Start with an arginine. It sits in a loop of our target, followed directly by a proline and a methionine, so one short stretch offers a positive charge and then a greasy patch. The target is the opioid growth factor receptor (OGFr) conserved domain-containing protein from Cyanobacteriota, and the sequence here may be just one domain of it. The binder is a minibinder of 82 residues. Every structure and every binding outcome I describe is computed, presumably a reasonable guess, and none of it is measured.

The target: MNALLSFYRGESANPEGRKLEDIWIWQRDRLENVHNYIQWLFPLPEPSRFNATAPLLDEAVIQAFLSNKELRKRLFRSFKLMLDFYGLQCVTSKELGVQISKAANFTSRKPFWLRPMNHNHLRITRILRSLTLLGLSAYSKAFLTCLQELYQEDPKAIDPKTMEFWTKAV
The starting binder: QKDIYANMSKFEKKALKKALKIAKKKGHKAAGKALFKYLMGDDHGPYTDKEQEKYAKKLAKAFKEADKSGDDEAVFDKIFSQ

That arginine is R115, with P116 and M117 behind it. In the starting model, E12 on the binder's first helix forms a salt bridge with R115, F11 beside it packs against H35 and H119 of the target, and the binder's 42–47 loop runs past R49 and F165. Each variant is compared with the running best, and replaces it only if it is predicted to bind better.

We begin with N7→Y, D42→P and Q82→N. The binder with these mutations should, by prediction, bind the target more avidly than the running best, so all three are carried forward. N7, in the loop before helix 1, only grazes P111, F112 and R115, while Y7 lies firmly against P111 and F112. A large aromatic ring probably suits that greasy pair. P42 gives up the old contacts with R49 and L122, and N82 makes no steady contact, so Y7 is the likeliest contributor, though the three come together.

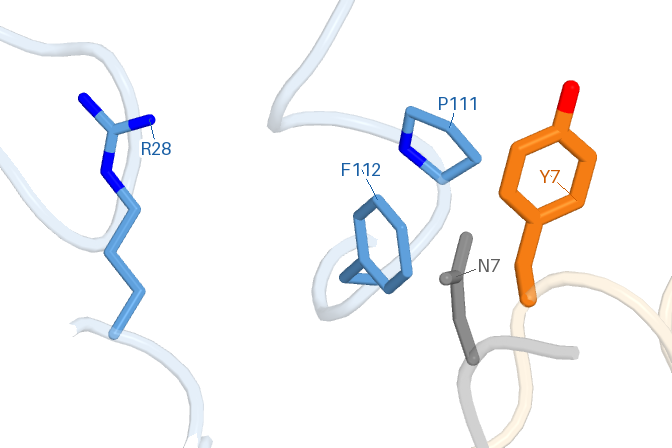
N7→Y near target residues R28, P111 and F112, with the old side chain in gray, the new one in orange and the target in blue. Throughout, dashed lines are the polar contacts of just the one model drawn; only those that persist from model to model count as bonds in the text.

Next, S9→A and D43→E. Together they seem to diminish predicted affinity, and the running best stays. In the loop leading into helix 1, S9 hydrogen-bonds to the target's E32; A9 still touches E32 but has no hydroxyl to bond with. E43 actually gains, adding contact with L122 and a salt bridge with R126. The lost hydrogen bond may therefore be what hurts, but the pair isn't separated here.

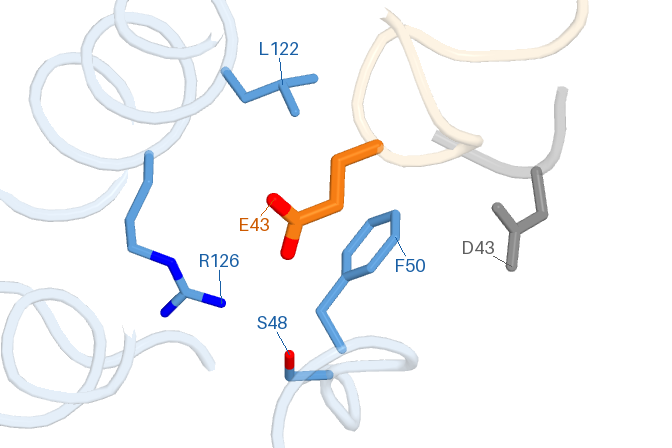
D43→E near S48, F50, L122 and R126 of the target, with the old binder laid onto the new pose.

Now the helix 1 glutamate, in a variant with E12→D and G41→A. The interface with the target is predicted to bind far worse, and we drop it. E12 sits close to E32, a like charge, but it pairs with R115 and hydrogen-bonds to N118. Aspartate keeps the charge on a shorter side chain, which perhaps can't reach as well. The model finds no reliable placement for this variant, so there are no new contacts to read. G41, on helix 2, had none to lose.

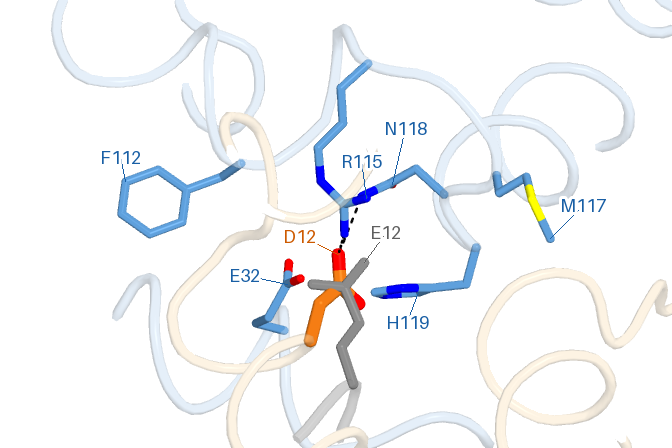
E12→D near E32, F112, R115, M117, N118 and H119 of the target.

The same glutamate changes again, in I4→V, E12→Q and L59→R. The binder with these mutations should bind the target far less avidly than the running best, according to the model. Q12 is close to glutamate in size but carries no charge, so it can't form the salt bridge with R115. I4 packs against R115 too, and L59 on helix 3 lightly touches M117. The binding arrangement is again uncertain, and any of the three could contribute.

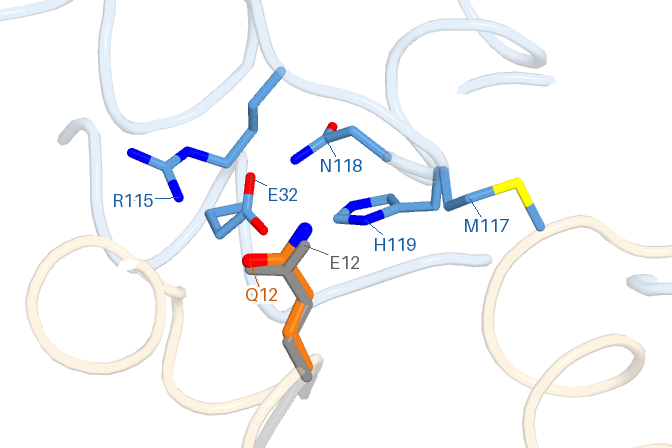
E12→Q near E32, R115, M117, N118 and H119 of the target.

We move to the end of helix 2 and the loop after it, with M40→F and H44→D. The pair seems to enhance predicted affinity by a large margin, and becomes the running best. F40 keeps M117 and L122 and picks up H119. The bigger change is at 44, where the histidine only brushed F50 and L122. D44 hydrogen-bonds to Q39, S48 and the backbone of R49, and forms a salt bridge with R126. A negative charge likely suits this arginine-bearing surface, though F40 may share the credit.

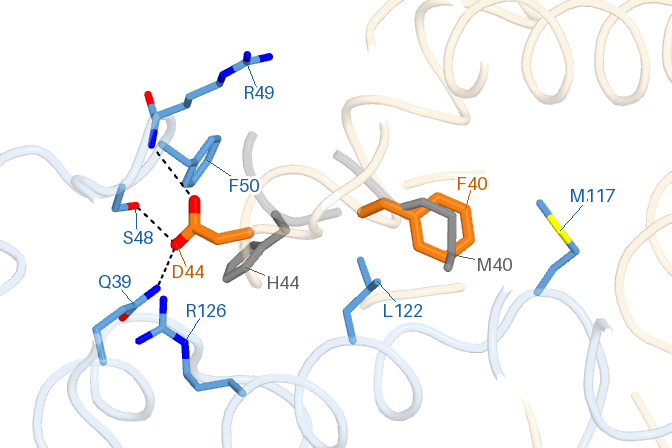
M40→F and H44→D near Q39, S48, R49, F50, M117, L122 and R126 of the target.

The next variant carries G45→E, Y55→F and I79→V. Its interface with the target is predicted to bind worse, so the running best stands. E45 gains a salt bridge with the target's R49, and V79 on helix 4 still packs on M117. On helix 3, though, Y55 hydrogen-bonds to D159, and F55 has no hydroxyl to do that. This is a plausible cost, but not an isolated one, since the binder's D49 also loses its salt bridge with R49.

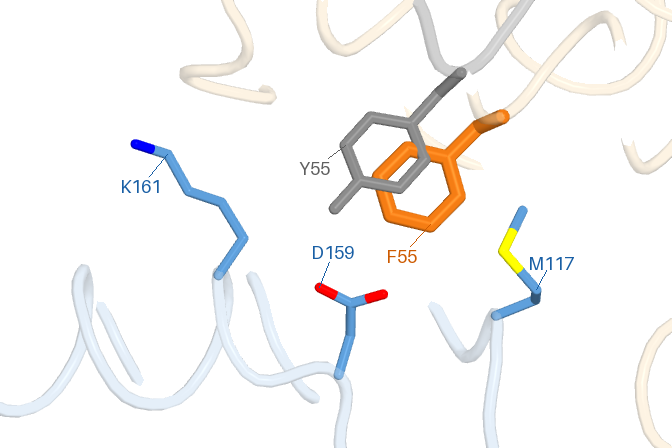
Y55→F near M117, D159 and K161 of the target.

Then L39→T and I79→M. The binder with this pair should, in the model, bind the target far less avidly than the running best. L39, on helix 2, lightly touches M117 and H119, and T39 keeps only H119. I79 packs on M117, whereas M79 just skims P116. Less greasy contact around M117 fits the direction, but these are modest losses and don't really explain so large a drop.

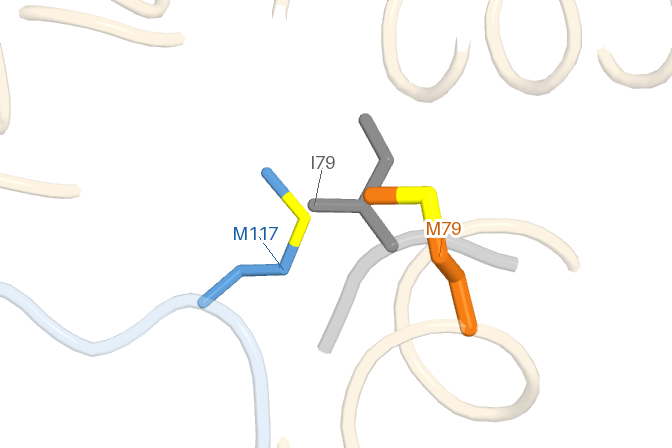
I79→M near M117 of the target.

D44→E comes with I79→R. Together they seem to diminish predicted affinity severely, and we set them aside. E44 has the same charge as D44 on a longer side chain. It still hydrogen-bonds to S48 and to the backbone of R49 and F50, but loses Q39 and the salt bridge with R126. R79 loses M117 altogether, and a charged side chain is probably a poor match for that methionine. Either mutation could be responsible.

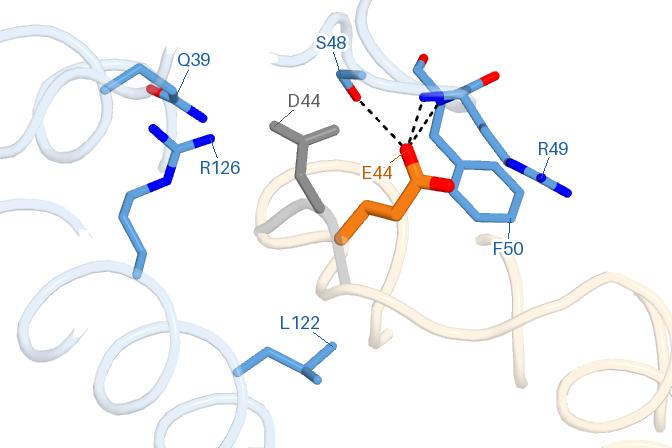
D44→E near Q39, S48, R49, F50, L122 and R126 of the target.

Back to helix 2, with L39→R and S81→T. For this variant, the interface with the target is predicted to bind far worse. The model can't place the binder with any certainty, so we only have the old contacts: L39 lightly on M117 and H119, S81 lightly on P116. A positive charge is likely unwelcome where a leucine faces methionine, but S81→T came along too.

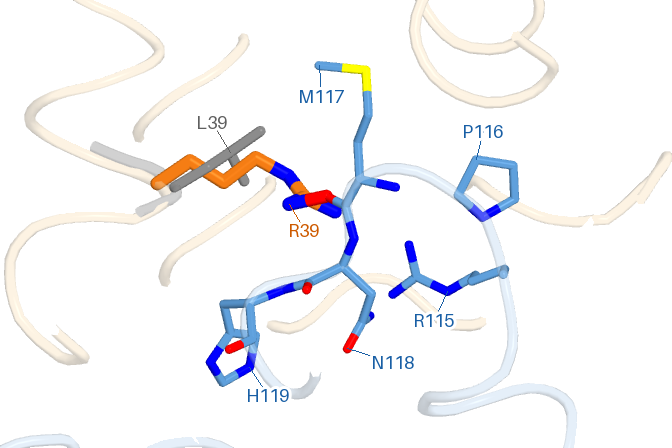
L39→R near R115, P116, M117, N118 and H119 of the target.

M8→D and P42→F are next. The binder with both should bind the target far less avidly than the running best, if the prediction holds. M8, in the loop before helix 1, barely meets R115. P42 packs against H35, and its backbone hydrogen-bonds to Q39. With the variant's placement in doubt, the contacts don't tell us why it falls, or which mutation matters.

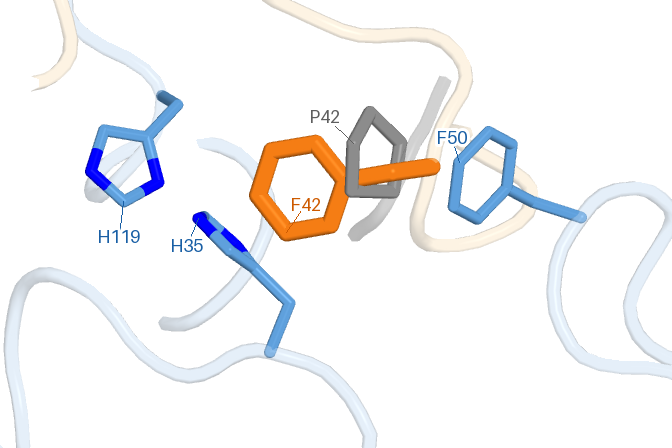
P42→F near H35, F50 and H119 of the target, with the variant laid onto the earlier design's pose.

Position 42 returns in F11→H with P42→Y. This pair seems to leave predicted affinity intact, and with nothing gained, the running best stays as it is. H11 keeps its place against H35 and H119, keeps its backbone hydrogen bond to N33, and adds a hydrogen bond to H35. Y42 stays on H35 and reaches F50, but the backbone hydrogen bond to Q39 goes, and so does the salt bridge between the binder's D49 and the target's R49. Gains and losses probably balance.

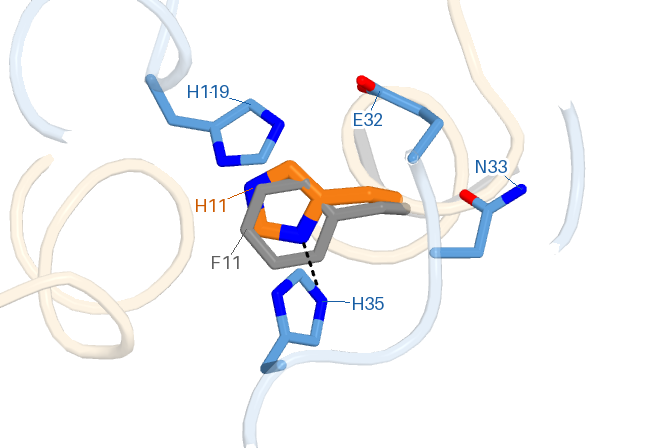
F11→H near E32, N33, H35 and H119 of the target.

Now S9→N and D44→E. For this variant, the interface with the target is predicted to bind far worse. S9 holds E32 and D44 holds Q39, S48, R49 and R126, so both mutations touch working polar contacts. Both replacements are larger, and may not fit where the originals do. No dependable new arrangement emerges, so this stays a guess.

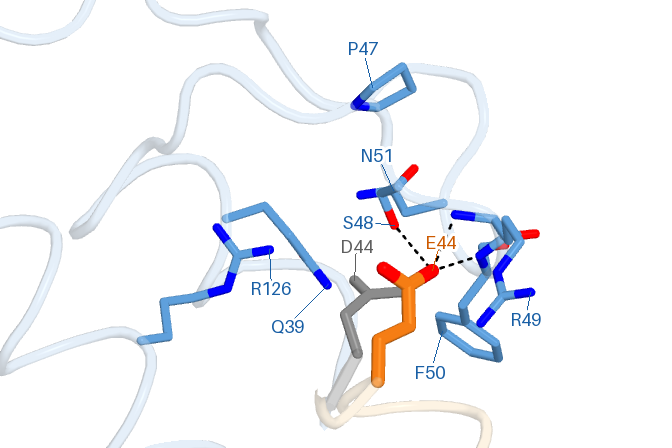
D44→E near Q39, P47, S48, R49, F50, N51 and R126 of the target.

E12→K and P46→E follow. The binder with these two should, by prediction, bind the target far less avidly than the running best. K12 would put a positive charge where E12 met the positive R115, so repulsion is likely. P46, in the loop before helix 3, packs on T125 and F165, and a charged glutamate offers less to that phenylalanine. The model commits to no placement, and the two effects can't be split.

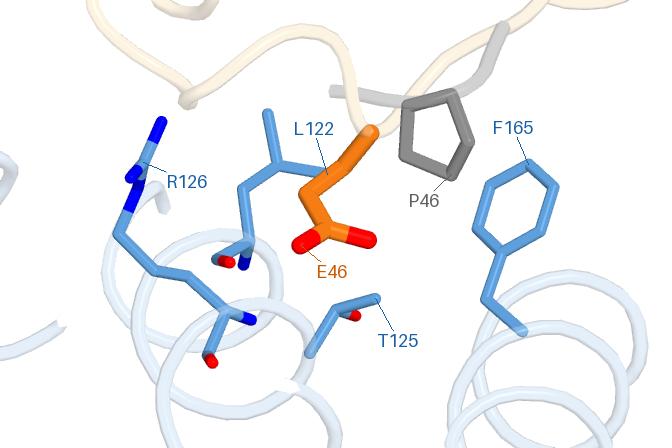
P46→E near L122, T125, R126 and F165 of the target, with the variant laid onto the earlier design's pose.

Next, P42→I and D49→Y. They seem to diminish predicted affinity strongly. I42 still packs on H35 but loses the backbone hydrogen bond to Q39. Y49, at the start of helix 3, has no charge to pair with the target's R49. Yet both of those contacts also vanished with F11→H and P42→Y, at no predicted cost, so the contacts don't account for a drop this size.

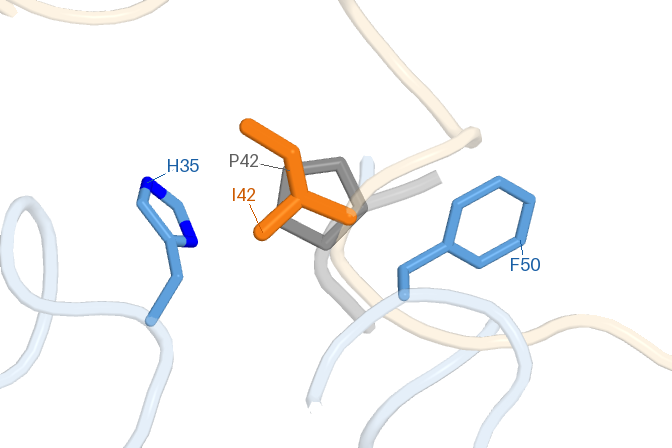
P42→I near H35 and F50 of the target.

D43→E gets another hearing, this time with M8→L. For this variant, the interface with the target is predicted to bind better, and it becomes the running best. L8 still only grazes R115. E43 keeps the hydrogen bonds to H35 and H119 and the salt bridge with R123, and adds contact with H119 and L122. The longer acid probably covers more of this surface. That fits the suspicion that S9→A was the trouble earlier, though the background has changed since.

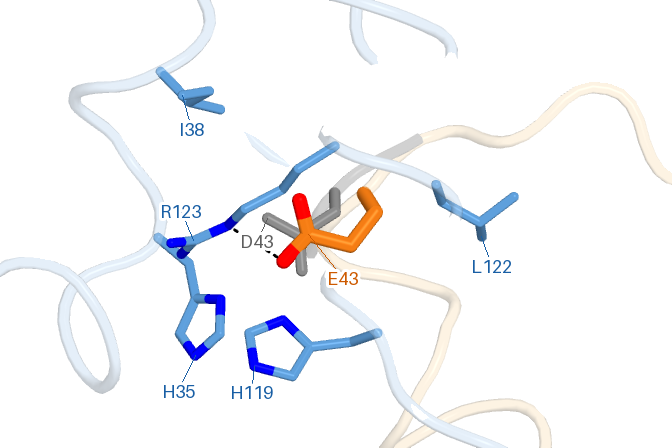
D43→E near H35, I38, H119, L122 and R123 of the target.

Three mutations now: Y7→P, F11→M and E43→G. The binder carrying them should bind the target far less avidly than the running best, as modelled. P7 loses P111 and F112, M11 keeps H35 and H119 but not the backbone hydrogen bond to N33, and G43 touches nothing steadily. The whole binder shifts. Glycine has no side chain to replace glutamate's contacts, which likely contributes, but so might the other two.

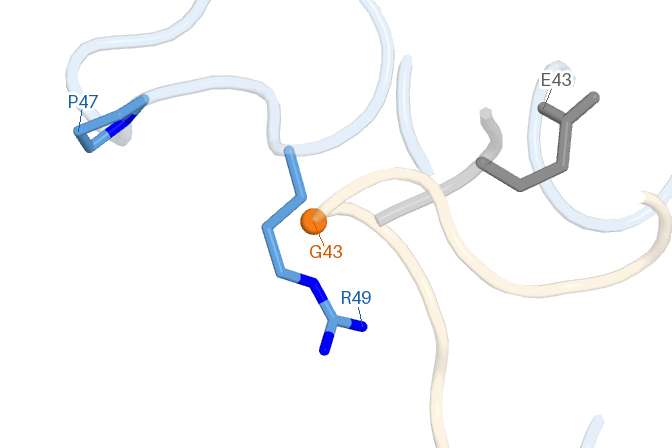
E43→G near P47 and R49 of the target, with the old binder laid onto the new pose.

We turn to D44→S and E51→R. The pair seems to diminish predicted affinity greatly. S44 still hydrogen-bonds to S48, but its side chain no longer reaches the backbone of R49 and F50. On helix 3, E51 forms a salt bridge with K161; R51 has the same charge as that lysine and turns up against L122, F165 and T162 instead. Losing two negative charges on a surface rich in positive ones is a likely reason.

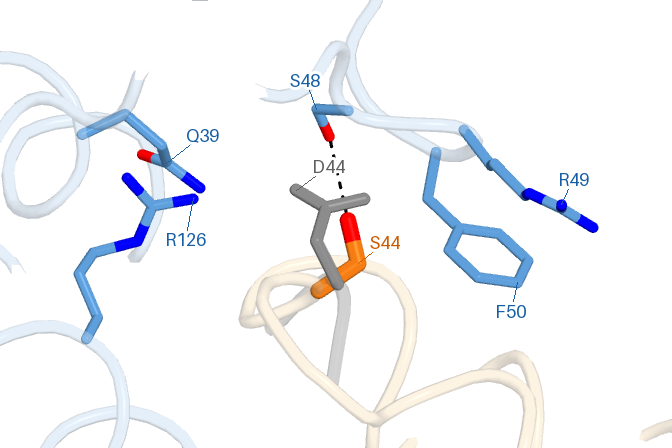
D44→S near Q39, S48, R49, F50 and R126 of the target.

Then D3→K, G45→E and I79→V. For this variant, the interface with the target is predicted to bind better, and it takes over as the running best. Position 3 has no steady contact before or after, and V79 touches M117 more lightly than I79 did. G45 only grazed L122, while E45 forms a salt bridge with R49 and a backbone hydrogen bond to it. Opposite charges make E45 the likeliest source of the gain. The same G45→E and I79→V did worse alongside Y55→F, which points to Y55, again on a changed background.

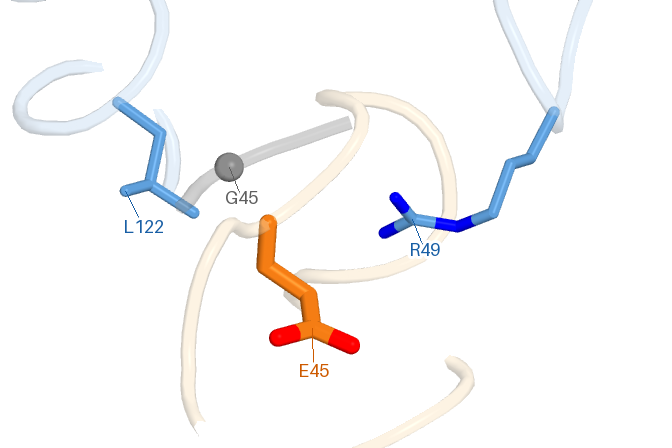
G45→E near R49 and L122 of the target.

That variant is the overall best, predicted to bind far better than the starting design.

The final binder: QKKIYAYLSKFEKKALKKALKIAKKKGHKAAGKALFKYLFGPEDEPYTDKEQEKYAKKLAKAFKEADKSGDDEAVFDKVFSN

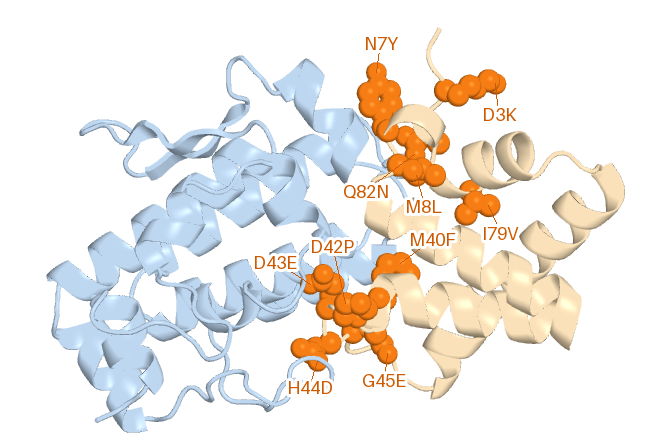
The whole final complex, target in pale blue and binder in pale orange, with the side chains that differ from the start as orange spheres.

So, what this target wants, as far as the predictions go. They favor negative charge, precisely placed. Position 12 wants glutamate for R115: aspartate, glutamine and lysine all appear in variants that fall far, though never alone. Position 44 wants aspartate, since glutamate, twice, and serine sit in variants that do badly. Position 43 favors glutamate, facing H119, L122 and R123, and position 45 favors glutamate for R49. At 51, an acid suits K161.

Around that charge, the predictions favor greasy and aromatic side chains: tyrosine at 7 on P111 and F112, phenylalanine at 40 on M117, H119 and L122, and an aromatic ring at 11, where histidine seems to serve as well as phenylalanine. Leucine at 39 and isoleucine or valine at 79 look safest near M117. Serine at 9 and tyrosine at 55 seem worth keeping for their hydroxyls, and proline at 46 for F165. Position 42 is harder to read: proline and tyrosine both appear in good company, phenylalanine and isoleucine only in poor.

The predictions advise against positive charge facing R115, M117 or K161, and against assuming that one acid can stand in for another. Most of these mutations traveled in groups, so treat each lesson as a lead to test singly.